# Side-chain changes in an antibody Fv modelled against a mycobacterial TPM domain

The target is a TPM domain-containing protein from Mycobacterium, possibly a single domain of it: MLSPDERREVERALAALRDGRGIRLWVVYVKDFGGLKPFRWAEDTMRANGFGETDAILAVATEDRTFSFRVPGAAINGTGIDVETIRRDGIGPAVARREWPRAAIAAARGLNMTPG

The starting binder is an antibody Fv with heavy (HC) and light (LC) variable domains: VH: QVQLQQSDAELVKPGASVKISCKASGYPVTKYYIHWVKQKPEQGLEWIGYILPKNGNTKYNEKFKGKATLTADKSSSTAYMQLNSLTSEDSAVYFCKMSYQAYWGQGTTLTVSS VL: DIVMTQSQKFMSTSLGNRVSVTCKASQNVYYFLAWFQQKPGQSPKTLIYSASKRASGVPDRFTGSGSGTDFTLTINNVQSEDLAEYFCQQAFSETLTFGGGTKLEIK

Co-folded model of the target and the binder:
Amino acid sequence: MLSPDERREVERALAALRDGRGIRLWVVYVKDFGGLKPFRWAEDTMRANGFGETDAILAVATEDRTFSFRVPGAAINGTGIDVETIRRDGIGPAVARREWPRAAIAAARGLNMTPG
Amino acid sequence: QVQLQQSDAELVKPGASVKISCKASGYPVTKYYIHWVKQKPEQGLEWIGYILPKNGNTKYNEKFKGKATLTADKSSSTAYMQLNSLTSEDSAVYFCKMSYQAYWGQGTTLTVSS
Amino acid sequence: DIVMTQSQKFMSTSLGNRVSVTCKASQNVYYFLAWFQQKPGQSPKTLIYSASKRASGVPDRFTGSGSGTDFTLTINNVQSEDLAEYFCQQAFSETLTFGGGTKLEIK
Repeated sequence: MLSPDERREVERALAALRDGRGIRLWVVYVKDFGGLKPFRWAEDTMRANGFGETDAILAVATEDRTFSFRVPGAAINGTGIDVETIRRDGIGPAVARREWPRAAIAAARGLNMTPG
Repeated sequence: QVQLQQSDAELVKPGASVKISCKASGYPVTKYYIHWVKQKPEQGLEWIGYILPKNGNTKYNEKFKGKATLTADKSSSTAYMQLNSLTSEDSAVYFCKMSYQAYWGQGTTLTVSS
Repeated sequence: DIVMTQSQKFMSTSLGNRVSVTCKASQNVYYFLAWFQQKPGQSPKTLIYSASKRASGVPDRFTGSGSGTDFTLTINNVQSEDLAEYFCQQAFSETLTFGGGTKLEIK
């Protein structure tokens, strides 16, 4: 689980993303996805919680070391943000190493990057 | 295009204080962290701290606690760094930068001379 | 804090050559790594962000590579205007840290 310091760091990263991009990133840690594929679990969760056009989710199954990172196209349209880079080079490596707060920070930092 | 415009060079006496400004244009700077960096000719770049102008939240490098005070005026899109109790060790070029990787101010040279 | 190390403090080369500047992070910074160029008397200018992406207006002879803890800035076909100091910076932590710099001299 996250230490108090780790949780505060994640919360600051999520706040910066809301302020910079207007994106609300929901970060959820579970033991496993209950037999569902990661994308199905995340989509079901987004639907059940009424996610709007600027709401994204990072769902992490900590025992399986799998994740789903779902970002609505409307939230990043025209920004040049490469979500696959965030998955492959940020979130994936962190999840593989069981670095749970770093997975969330990588997601938020990646969404808040301004291509230069 | 974002630009960070810093105040002019300062020549001051030891013991004085100085306030350096960093004004952003072309982007709503109040939503992004403004970082301050010190550069001495032989010592490279040192991170001083940041401020989020939207709410005034700050974080400081322990080395600069008590030396630097960061403030912001969101109505003018300007961040400020005050340096107190100046000594010759504070003579340096000071930069502001946005937390995004692309934007640096032009630098403000501070000379503390007896 | 994440310590950024540039083991080569000085490098010397000739026009047209290829040079590589290295940077090592004390912790995983994933792809959140930038390279800056600072010419004498000027402020730093971003060359590379996100480890490998060129900033706007940067010539394609500058390339960045690496991820995790080991990063390289490569300058192909070195030009006289490349006389500068080159710094890396991690952007993963909220606390920014910088490499010590590598001065490139051109013979």

The site is mostly helical, comprising the target segments R12 to G20 and T85 to N112 together with nearby loops and the tail from M113 to G116. At the start, the LC lays aromatic side chains across the second segment and the tail, while the HC reaches A16, D19, M113 and T114. Binder residues carry an HC or LC prefix, unprefixed residues belong to the target, and numbering is sequential along each chain rather than following an antibody scheme.

Nothing here is measured in the laboratory: both the structures and the verdict on each change come from computational prediction. Each design is built on, and compared with, the current lead, which is initially the starting Fv.

## 1. HC Y100D

HC Y100D comes out ahead in the prediction and becomes the current lead. The tyrosine, in CDR-H3, rests against M113 and T114, whereas the aspartate only grazes M113. The contacts do not explain the gain, although a small polar residue may be easier to accommodate beside the target's tail.

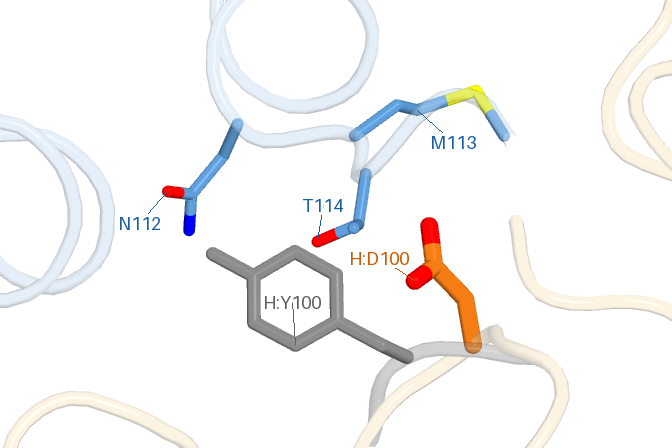
HC Y100D is shown near N112, M113 and T114, with the old side chain in gray, the new one in orange and target residues in blue. Dashes in these pictures mark polar contacts in a single prediction; a bond that most other predictions lack is treated as absent in the text.

## 2. LC Y30V

With LC Y30V, predicted binding is sharply reduced, and the change is dropped. This CDR-L1 tyrosine covers G90, P93, A94 and R102 and hydrogen-bonds to E99. With valine, the Fv cannot be placed reliably on the target. A short, branched side chain probably cannot span the surface that the ring covers.

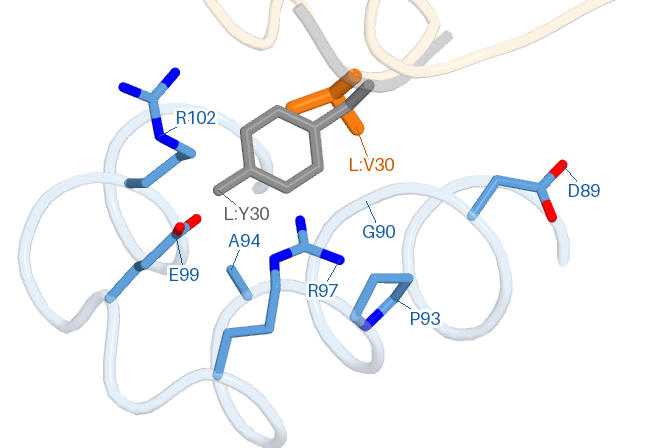
LC Y30V is shown among G90, P93, A94, E99 and R102.

## 3. LC R54Y

LC R54Y leaves predicted binding essentially unchanged and is not kept. Neither side chain at this CDR-L2 position makes lasting contact with the target. Elsewhere, HC N57 gains a hydrogen bond to D19 and LC Y49 loses one to the G116 backbone, with no evident net effect.

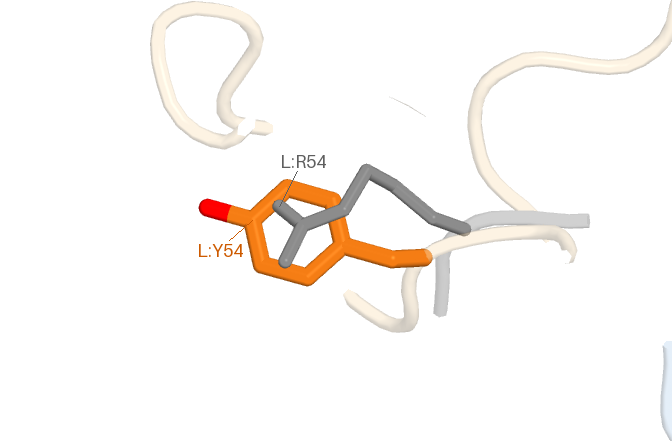
LC R54Y is shown with no target residue close enough to draw.

## 4. LC Y30D + LC S93V

LC Y30D + LC S93V falls far behind in the prediction, and both changes are discarded. The pair removes the tyrosine's packing and hydrogen bond along with a CDR-L3 serine that only brushes R109, and no dependable complex emerges. Given design 2, losing the ring is the likelier cause, but the two effects cannot be separated.

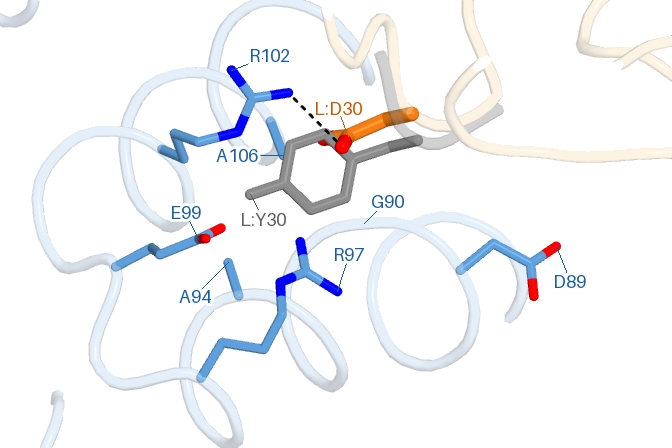
LC Y30D is shown near D89, G90, A94, E99 and R102.

## 5. LC Y30E

Predicted binding drops steeply with LC Y30E, so the current lead stands. Again the contacts of the ring give way to an uncertain placement. Glutamate is longer than aspartate but offers no flat face to P93 and A94, and its charge may be unwelcome near D89 and E99.

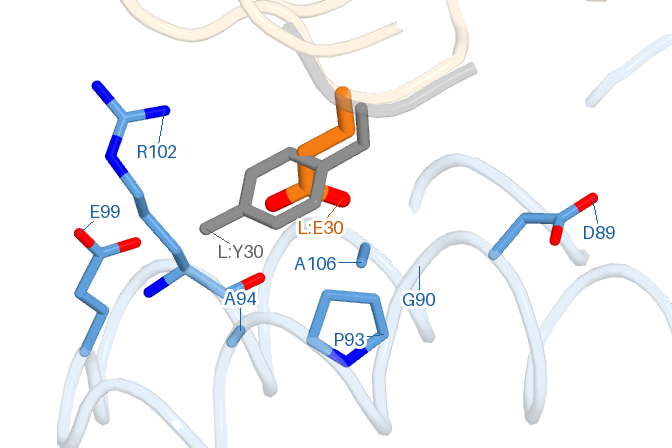
LC Y30E is shown with D89, P93, A94, E99 and R102.

## 6. LC E94R

LC E94R comes out far behind in the prediction and is set aside. The CDR-L3 glutamate lies against R12 and forms a salt bridge with it, while the arginine variant has no convincing bound arrangement. Reversing the charge presumably turns an attraction into a repulsion and adds bulk as well.

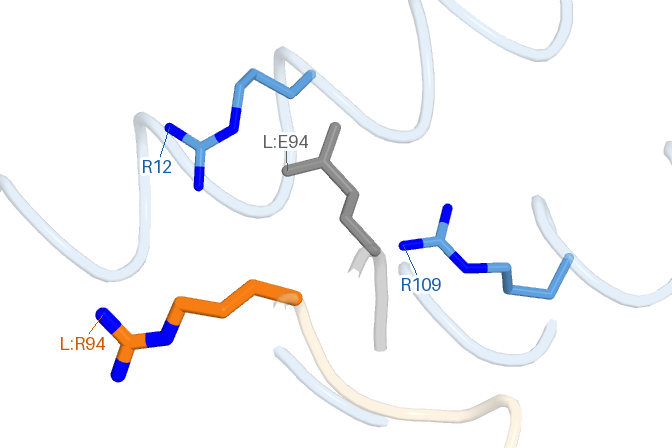
LC E94R, overlaid on the earlier design's pose, is shown with R12 and R109.

## 7. LC Y30N

For LC Y30N, predicted binding is reduced, and the tyrosine stays. Asparagine touches G90 and hydrogen-bonds to its backbone, but gives up P93, A94, E99 and R102. LC Q27 also loses its hydrogen bond to R102 and LC F92 its contact with A106, although LC K53 picks up packing and a hydrogen bond at T85. The backbone bond may explain why this loss is milder than with valine or glutamate.

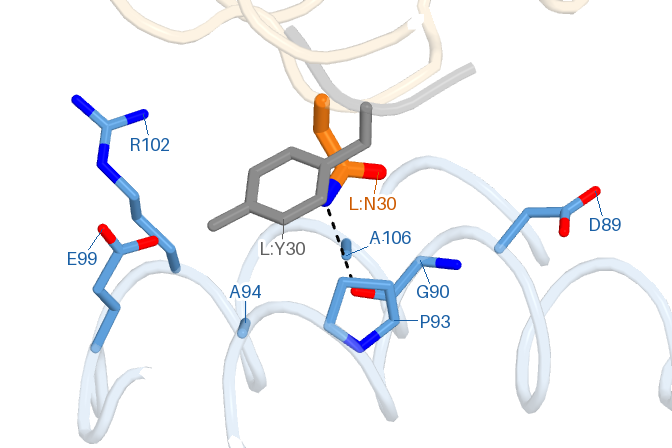
LC Y30N is shown beside G90, P93, A94, E99 and R102.

## 8. HC S99G + LC A51T

HC S99G + LC A51T improves predicted binding, and both changes pass into the current lead. Neither original residue has a persistent target contact; afterwards, the CDR-H3 glycine just reaches T114 and the CDR-L2 threonine still has none. HC Y33 gains a hydrogen bond to the A16 backbone and HC N57 one to D19, while LC Y49 loses its bond to the G116 backbone. The benefit may come from a subtle reseating of the loops, and neither change can be credited alone.

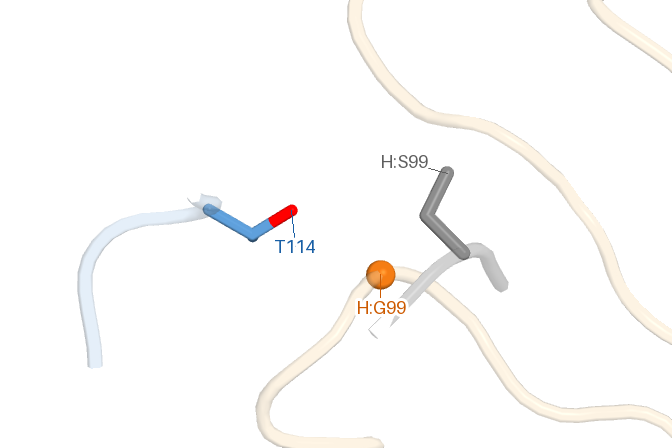
HC S99G is shown next to T114.

## 9. LC N28D

LC N28D finishes about level in the prediction and is not adopted. The CDR-L1 asparagine lightly touches R97, E99 and R102. Aspartate makes a salt bridge with R97 but also approaches the like charge of E99, so the two effects plausibly cancel. New packing of HC Y32 on R21 and HC Q101 on M113 does not tip the balance.

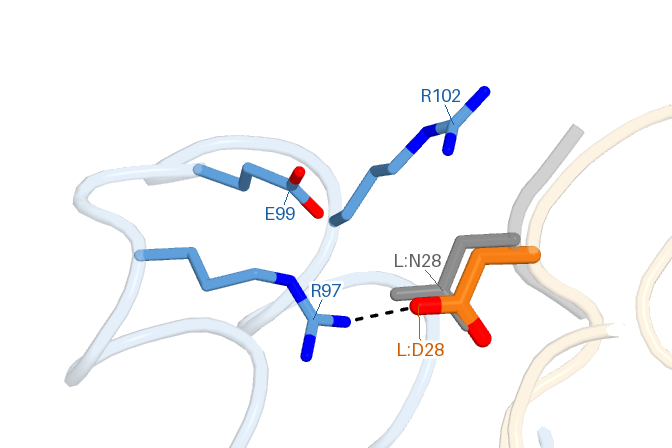
LC N28D is shown with R97, E99 and R102.

## 10. LC F32D

Predicted binding is greatly reduced by LC F32D, which is dropped. The CDR-L1 phenylalanine sits against A106, R109, G110 and M113, and with aspartate the model finds no reliable placement. Despite the nearby arginine, this patch appears to need a nonpolar cover more than a complementary charge.

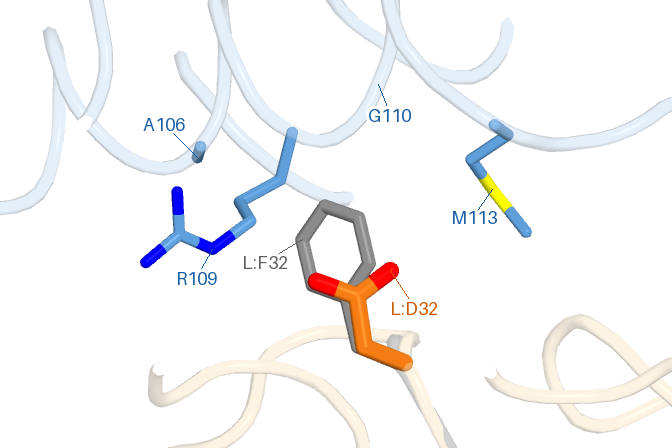
LC F32D, overlaid on the earlier design's pose, is shown with A106, R109, G110 and M113.

## 11. LC Y30F

With LC Y30F, predicted binding is about the same, and the current lead is retained. Phenylalanine keeps the packing on P93, A94 and R102 and adds G90, but cannot hydrogen-bond to E99. Elsewhere, R109 gains a salt bridge from HC D100 and a backbone hydrogen bond from LC A91, while the bridge between LC E94 and R12 is lost. Taken with the other changes at this position, the result suggests that the ring matters much more than its hydroxyl.

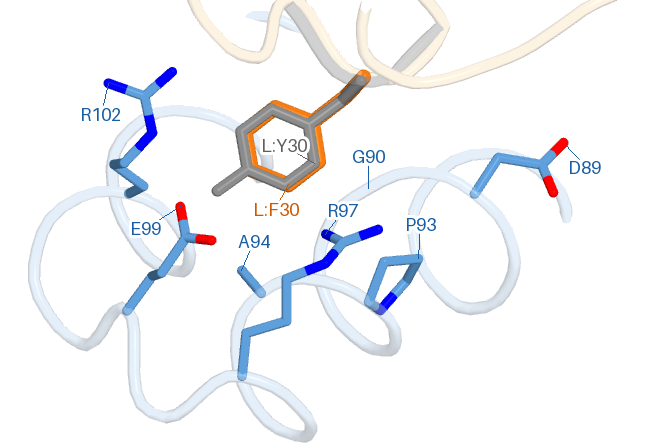
LC Y30F is shown among G90, P93, A94, E99 and R102.

## 12. LC F92I

LC F92I trails far behind in the prediction and is not carried forward. This CDR-L3 phenylalanine nestles against R102, I105 and A106, with its backbone hydrogen-bonded to R109. Isoleucine yields no trustworthy complex. Hydrophobicity alone is apparently insufficient, perhaps because a branched side chain cannot reproduce the ring's fit against the helix.

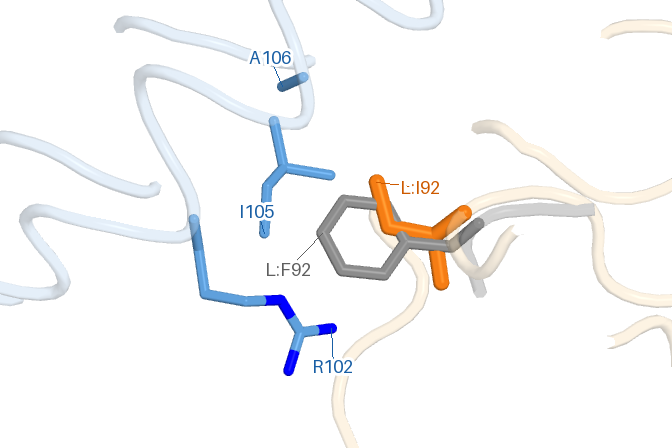
LC F92I is shown against R102, I105 and A106.

## 13. LC K53T

LC K53T reduces predicted binding, so the lysine remains. In the current lead, this CDR-L2 residue forms a salt bridge with D82, whereas threonine holds no contact with the target. The shorter, neutral side chain most likely lacks both the reach and the charge that D82 calls for.

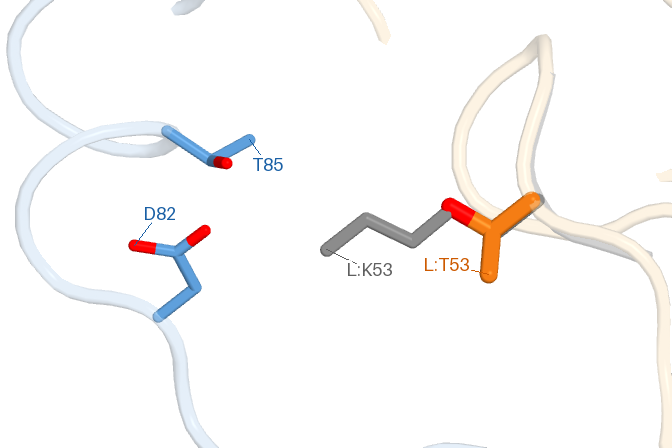
LC K53T is shown near D82 and T85.

## 14. LC F92Y

Predicted binding falls heavily with LC F92Y, and the change is discarded. Although only a hydroxyl is added to the ring that contacts R102, I105 and A106, the Fv no longer docks convincingly. There may be no room or bonding partner for that group. With design 12, this points to a closely matched site.

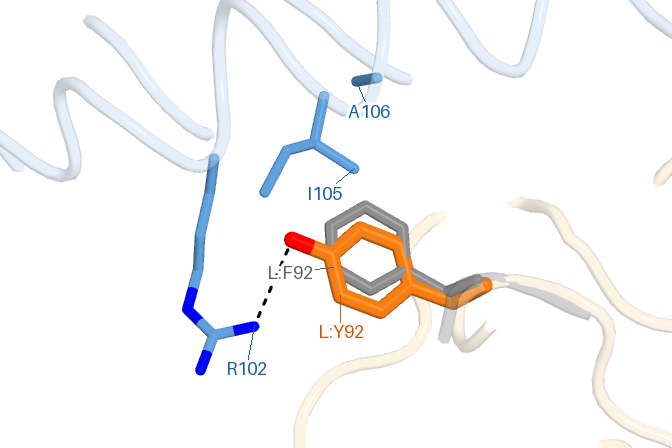
LC F92Y is shown against R102, I105 and A106.

## 15. LC A91W

LC A91W comes out ahead in the prediction and joins the current lead. The CDR-L3 alanine scarcely reaches R109, whereas tryptophan packs against M113 and hydrogen-bonds to R109 through its backbone. LC F32 gives up its own contact with M113, HC D100 gains a salt bridge to R109, and LC K53 gains a hydrogen bond to T85. The large ring probably fills space beside the methionine that alanine leaves open.

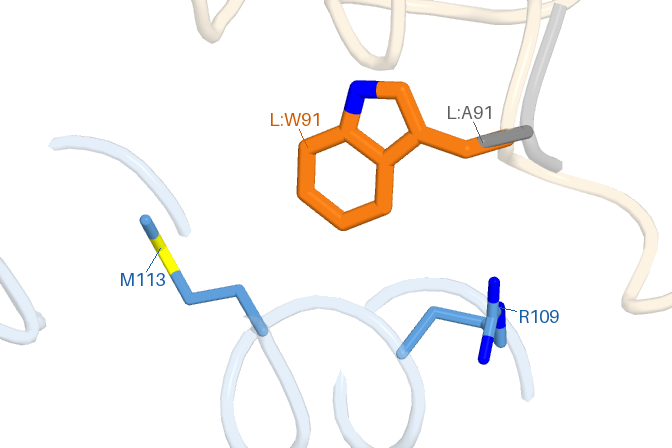
LC A91W is shown with R109 and M113.

## 16. LC S93D

With LC S93D, predicted binding is reduced, and the serine is kept. Its faint contact with R109 disappears, and the aspartate forms no salt bridge in return. So small a difference in contacts does not readily explain the loss.

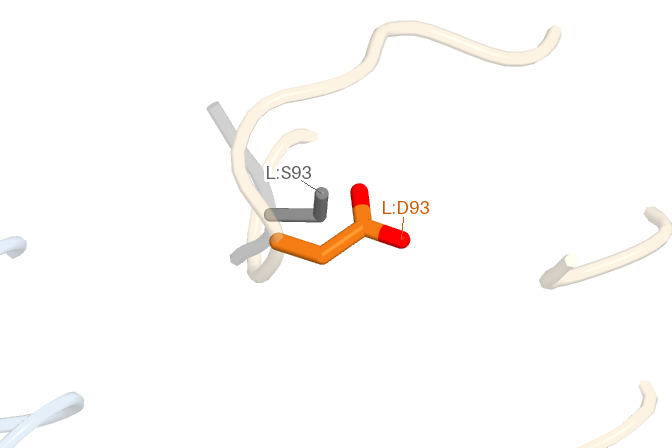
LC S93D is shown with no target residue near enough to draw.

## 17. HC Q101F

Predicted binding is improved by HC Q101F, which is carried forward. The CDR-H3 glutamine only skims M113 and T114, while phenylalanine settles against M113, a flexible nonpolar side chain well suited to aromatic partners. HC Y33 gains a hydrogen bond to N112, HC D100 exchanges its R109 salt bridge for a hydrogen bond to the T114 backbone, and LC Y49 packs against P115. Together, these contacts suggest a closer hold on the tail.

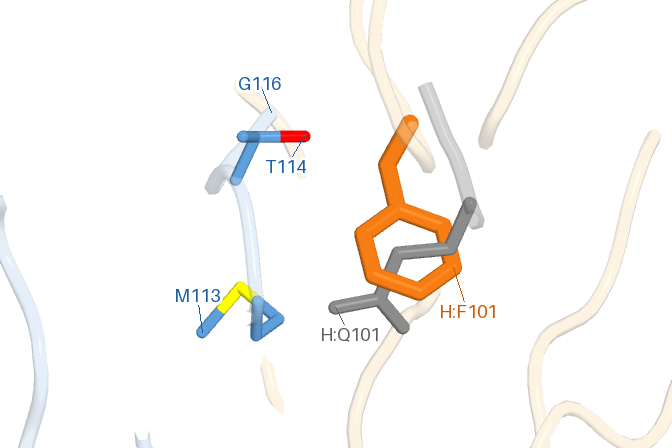
HC Q101F is shown with M113, T114 and G116.

## The resulting design

Design 17 is the best overall, far ahead of the start in the prediction and with a confidently modelled interface. It carries HC S99G + HC Y100D + HC Q101F + LC A51T + LC A91W.

Its sequence is: VH: QVQLQQSDAELVKPGASVKISCKASGYPVTKYYIHWVKQKPEQGLEWIGYILPKNGNTKYNEKFKGKATLTADKSSSTAYMQLNSLTSEDSAVYFCKMGDFAYWGQGTTLTVSS VL: DIVMTQSQKFMSTSLGNRVSVTCKASQNVYYFLAWFQQKPGQSPKTLIYSTSKRASGVPDRFTGSGSGTDFTLTINNVQSEDLAEYFCQQWFSETLTFGGGTKLEIK

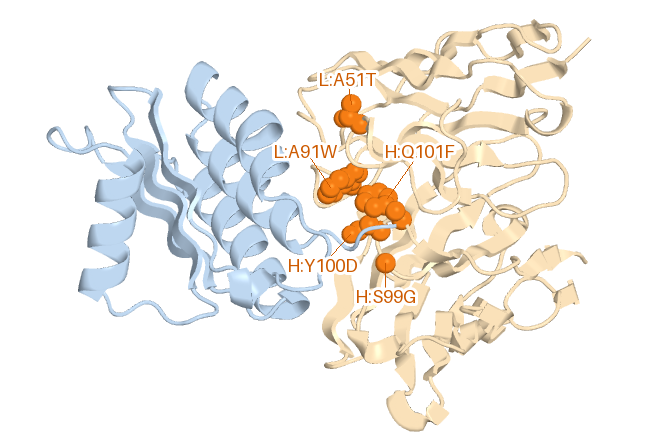
The whole final complex is shown with the target in pale blue, the binder in pale orange and side chains that differ from the start as orange spheres.

## What the target asks of a binder

The predictions favor aromatic cover over the helical surface from G90 to G110. LC position 30 accepts tyrosine or phenylalanine, and phenylalanine is preferred to the alternatives tried at LC positions 32 and 92. They also favor surrounding M113 with LC W91 and HC F101, beside a small polar HC D100 that hydrogen-bonds to T114 in the final model. HC G99 and LC T51 are supported only as a pair.

Among charged contacts, the predictions favor LC K53 facing D82 and LC E94 facing R12. HC Y33 and the CDR-H2 residues around D19 add hydrogen bonds, though none is tested by substitution.

The changes to avoid, on the same computed evidence, are replacing the LC rings at positions 30, 32 and 92 with non-aromatic residues, adding a hydroxyl to LC F92, and placing a positive charge opposite R12. Nor is a nearby arginine sufficient reason to add an acid: aspartate brings no predicted gain at LC position 28 and a predicted loss at LC positions 32 and 93.